User: Which surface of the target does this nanobody cover?

Expert: It covers a mostly helical face of cytochrome b562 from Bdellovibrionales, where leucines lie among polar and acidic side chains. Every structure and outcome here is computed, with no affinity measured.

User: Here are the sequences, numbered sequentially rather than by an antibody scheme.

Target: MRKFFALTLMTLTMVTTAAFAQDAGPAAGSLKHNMKEAGTLFKAIGATIADTTKNADNAQRAGQMADLFKLALNQTPDHLSEIPEAQRAEALKGYQEMIQKVIDHSLALQQAFLNNDNATAATIYKEMKELKSDGHDQYDP

Starting nanobody: QVQLVETGGGLVQPGGSLRLSCTASGFTVSSQFMTWYRQAPGKQRELVAVIMPGGGDTNYTDSVRGRFTISRDNTKNMVYLQMNSLKPEDTAVYYCNVGGSFSWGQGTQVTVSS

The first candidate is F102P, in the nanobody's CDR3. What happens?

Expert: F102 rests against target Q110, and with the edit, predicted binding is reduced. Proline finds no lasting contact and the pose shifts, costing contacts with target H33, E37 and Q75. Its rigid backbone may reshape the loop.

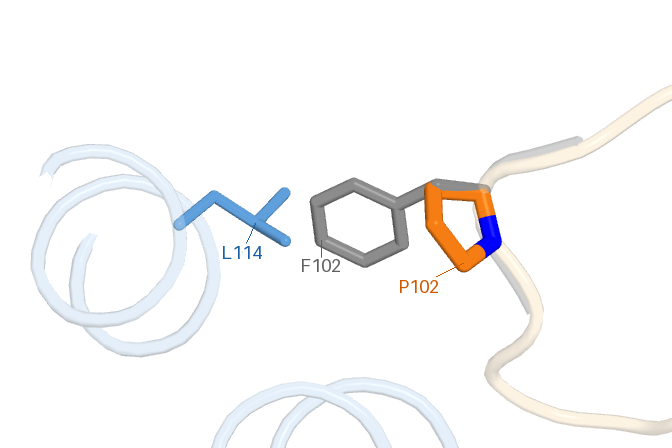
F102P near target L114, with the old binder overlaid on the new pose, the old side chain gray, the new one orange and target residues blue. In every panel, a dashed line is a polar contact in that particular model; the discussion ignores those that don't recur across predictions.

User: What about F33N/G100L?

Expert: F33 in CDR1 lies against target Q64, D67 and L68, while the backbone of G100 in CDR3 hydrogen-bonds to target D67 and Q110. The pair greatly underperforms in silico, leaving no reliable pose. Either edit could be responsible.

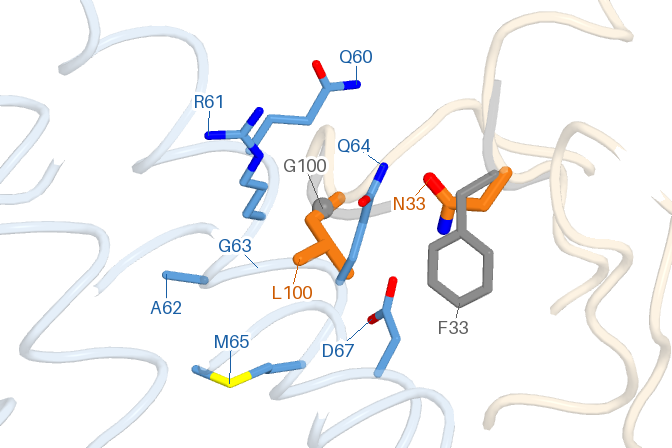
F33N/G100L on the earlier pose, near target Q60, G63, Q64 and D67.

User: And G100L alone?

Expert: This isolates the glycine that bonds to target D67 and Q110. The modelled interaction gets much weaker, again without a dependable pose. Leucine suffices for the damage, probably because the backbone sits too close to the helix to admit it.

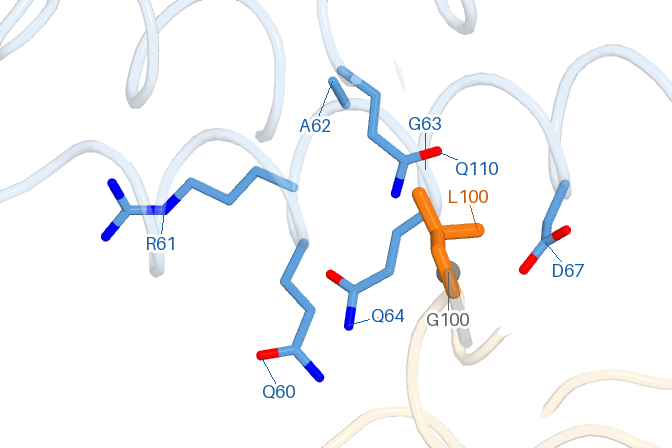
G100L on the earlier pose, near target G63, Q64, D67 and Q110.

User: How does T35N in CDR1 fare?

Expert: T35 only grazes target D67. Predicted binding is improved, and this becomes the working design. N35 hydrogen-bonds to D67, plausibly because its amide reaches farther than threonine's hydroxyl. Binder F33 also trades target L68 for L41.

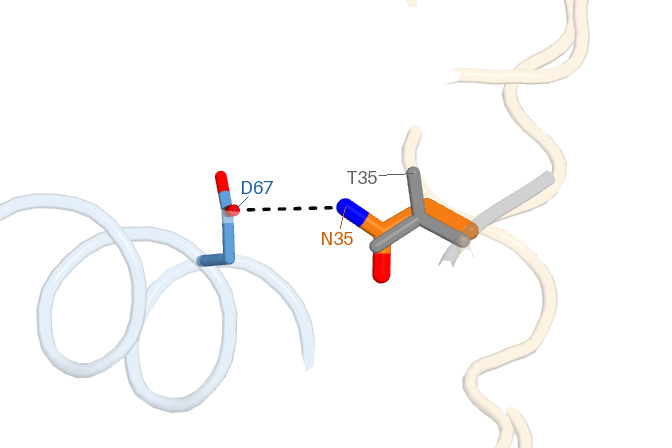
T35N beside target D67.

User: What does D57T do in CDR2?

Expert: D57 leans on target H33, close to the like charge of target E37. The edit is predicted to be damaging. Threonine keeps the H33 contact and removes the charge, so the contacts don't explain the loss.

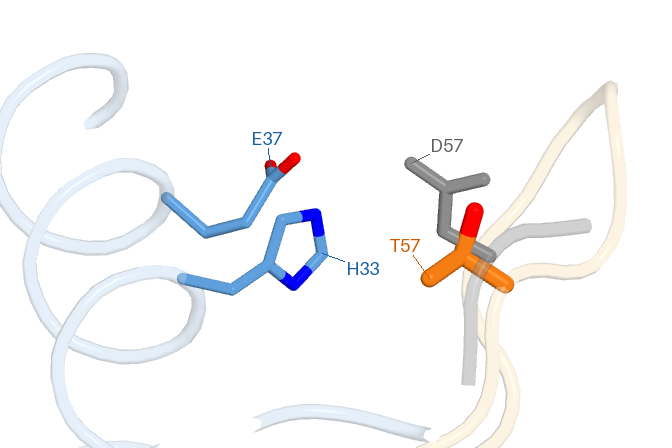
D57T with target H33 and E37.

User: And G100T?

Expert: In the working design, the G100 backbone bonds to target Q110. Predicted binding is sharply reduced, and no convincing pose emerges. Even this smaller, branched side chain seems to crowd the site.

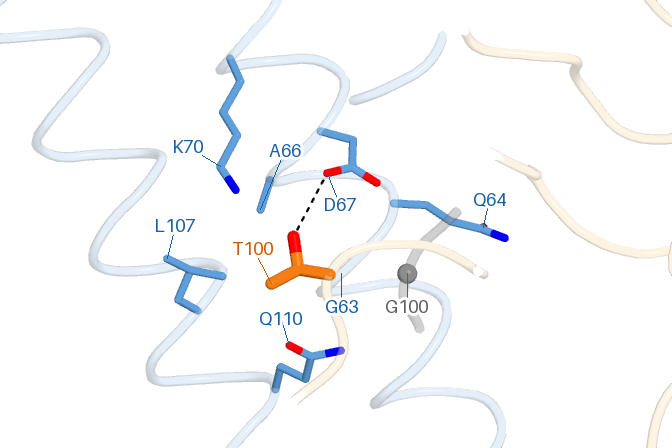
G100T near target G63, D67, K70 and Q110.

User: What about its neighbor, with G99K?

Expert: G99 brushes target Q60, Q64 and D67. The candidate underperforms badly in silico, with no trustworthy pose. Lysine could in principle pair with D67, but the loop may need glycine's small size or flexibility.

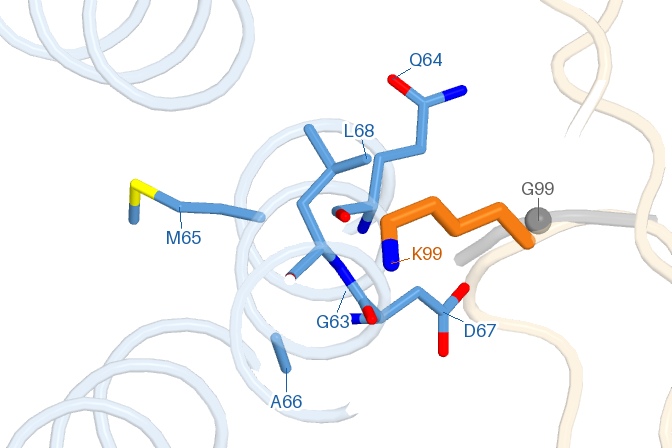
G99K on the earlier pose, near target Q64, D67 and L68.

User: How about V98I/G99P?

Expert: V98 in CDR3 just reaches target Q60, and G99 skims the helix there. The modelled interaction gets far weaker and the pose is uncertain. Losing the glycine is a plausible cause, though the edits aren't separated.

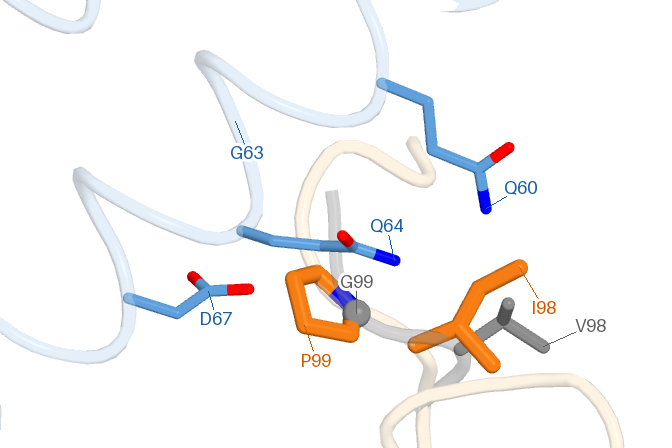
V98I/G99P on the earlier pose, near target Q60, G63, Q64 and D67.

User: What comes of F33L/N59R?

Expert: F33 contacts target L41 and Q64. N59 in CDR2 touches target L71 and hydrogen-bonds to Q75 and the S30 backbone. Together the edits are predicted to be very damaging, with no settled pose. Arginine may be too long for asparagine's bonds, but leucine could also contribute.

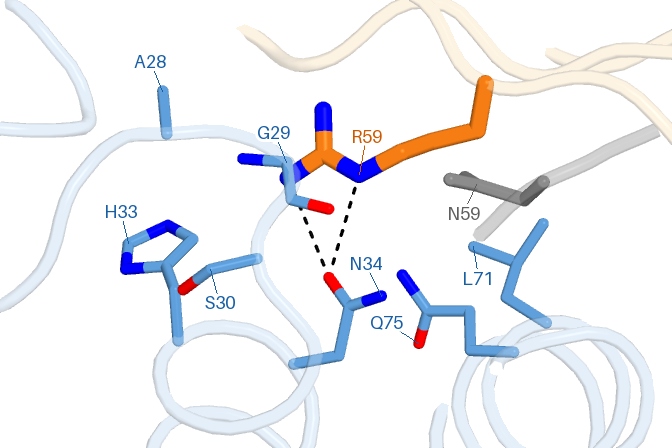
N59R near target S30, H33, L71 and Q75.

User: And M52Y/G100S?

Expert: M52 in CDR2 lies against target E37, and G100 bonds to target Q110. Predicted binding is greatly reduced, with no reliable pose. That fits the other G100 replacements, although the bulkier tyrosine may share the blame.

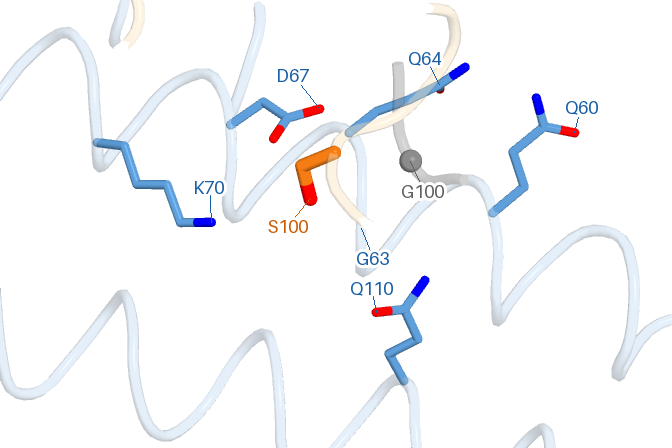
G100S on the earlier pose, near target G63, D67 and Q110.

User: What happens with D57L?

Expert: The aspartate again starts against target H33 and near E37. Predicted binding is essentially unchanged, so the working design stays. Leucine keeps the H33 contact. Neither neutral replacement helps, suggesting that charge repulsion costs little here.

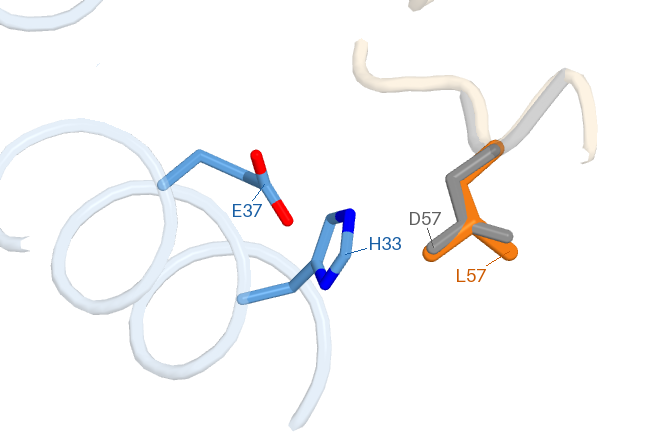
D57L with target H33 and E37.

User: How does F33Y/G100E do?

Expert: F33 sits against target L41 and Q64, with G100 bonded to target Q110. The modelled interaction gets much weaker, and no credible pose remains. Glutamate would bring bulk and negative charge near target D67; tyrosine's own effect is unknown.

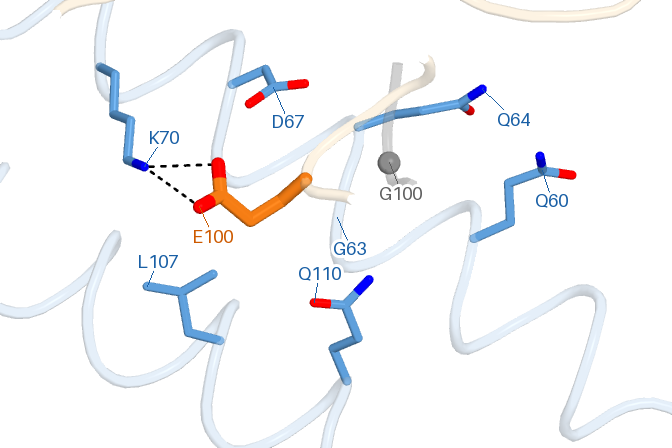
G100E near target Q64, D67, K70 and Q110.

User: And V98L/F102D?

Expert: V98 grazes target Q60, and F102 by now has no lasting target contact. The pair outperforms the working design in silico and replaces it. L98 still only grazes Q60 and D102 holds no steady contact, but binder F33 regains target L68 and binder D57 hydrogen-bonds to target H33. The benefit appears indirect, and neither edit can be credited alone.

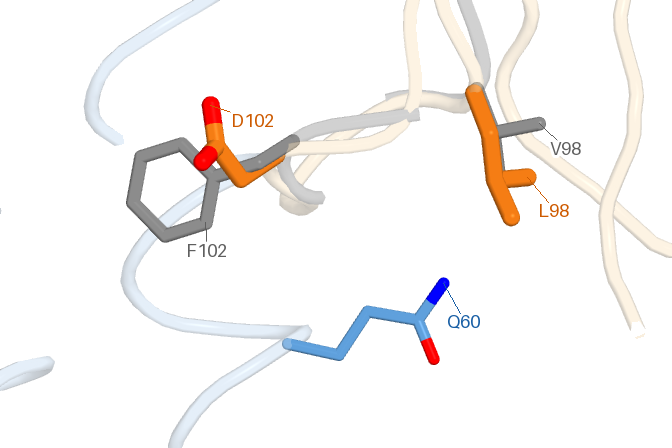
V98L/F102D with target Q60.

User: What about F33M?

Expert: F33 now touches target L41, Q64 and L68. The edit is predicted to be advantageous and is carried forward. Methionine contacts target Q64, D67 and L68, while binder V50 gains contact with target L71. A flexible hydrophobic chain may fit this helix better than a rigid ring.

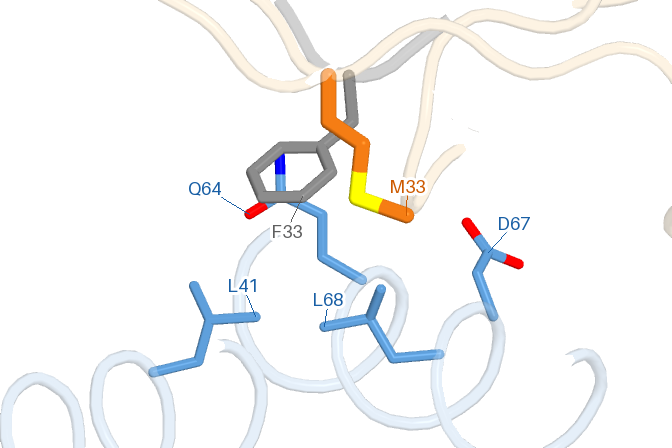
F33M among target L41, Q64, D67 and L68.

User: And G99Q/G100P?

Expert: The G99 backbone now bonds to target Q60, and that of G100 to target D67 and Q110. Predicted binding is drastically reduced, with no dependable pose. Both glycines are lost, and proline lacks the backbone NH for donating a hydrogen bond, but the individual effects are unresolved.

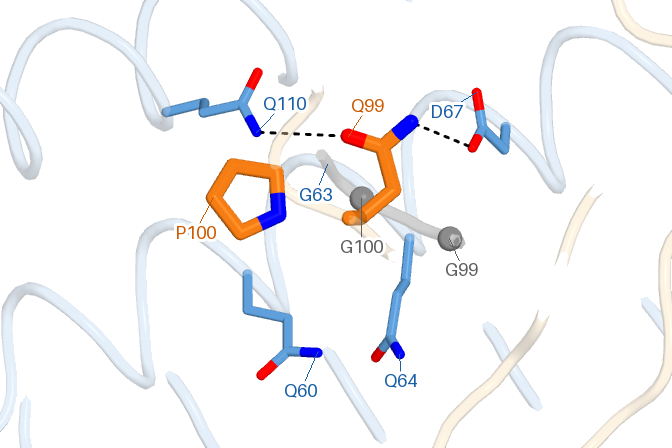
G99Q/G100P near target Q60, Q64, D67 and Q110.

User: Which design is best overall?

Expert: The one carrying F33M/T35N/V98L/F102D. It far outperforms the start in silico, and its interface is modelled with confidence.

Final nanobody: QVQLVETGGGLVQPGGSLRLSCTASGFTVSSQMMNWYRQAPGKQRELVAVIMPGGGDTNYTDSVRGRFTISRDNTKNMVYLQMNSLKPEDTAVYYCNLGGSDSWGQGTQVTVSS

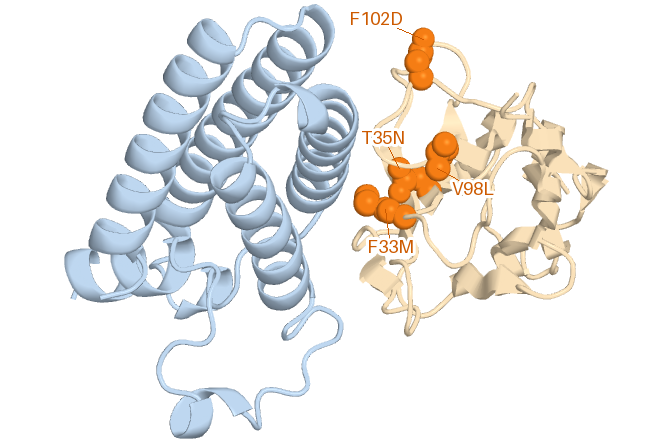
The final complex, with the target pale blue, the binder pale orange and side chains differing from the start as orange spheres.

User: So what does this target want from a binder?

Expert: The predictions favor hydrogen-bond donors around target D67, supplied by binder N35, Y37 and the G100 backbone. They favor hydrophobic side chains over the target's leucines: flexible M33 on L68, and L47 and V50 on L71. Polar binder residues N59, D62 and R65 bond with target S30, Q75 and T76, though none is tested alone. At binder position 57, aspartate or leucine serves against target H33.

They also favor glycines at binder 99 and 100, whose backbones reach target Q60, D67 and Q110; every candidate replacing either loses a reliable pose. L98 and D102 are supported only as a pair. Avoid side chains at 99 and 100, proline at 102 and threonine at 57.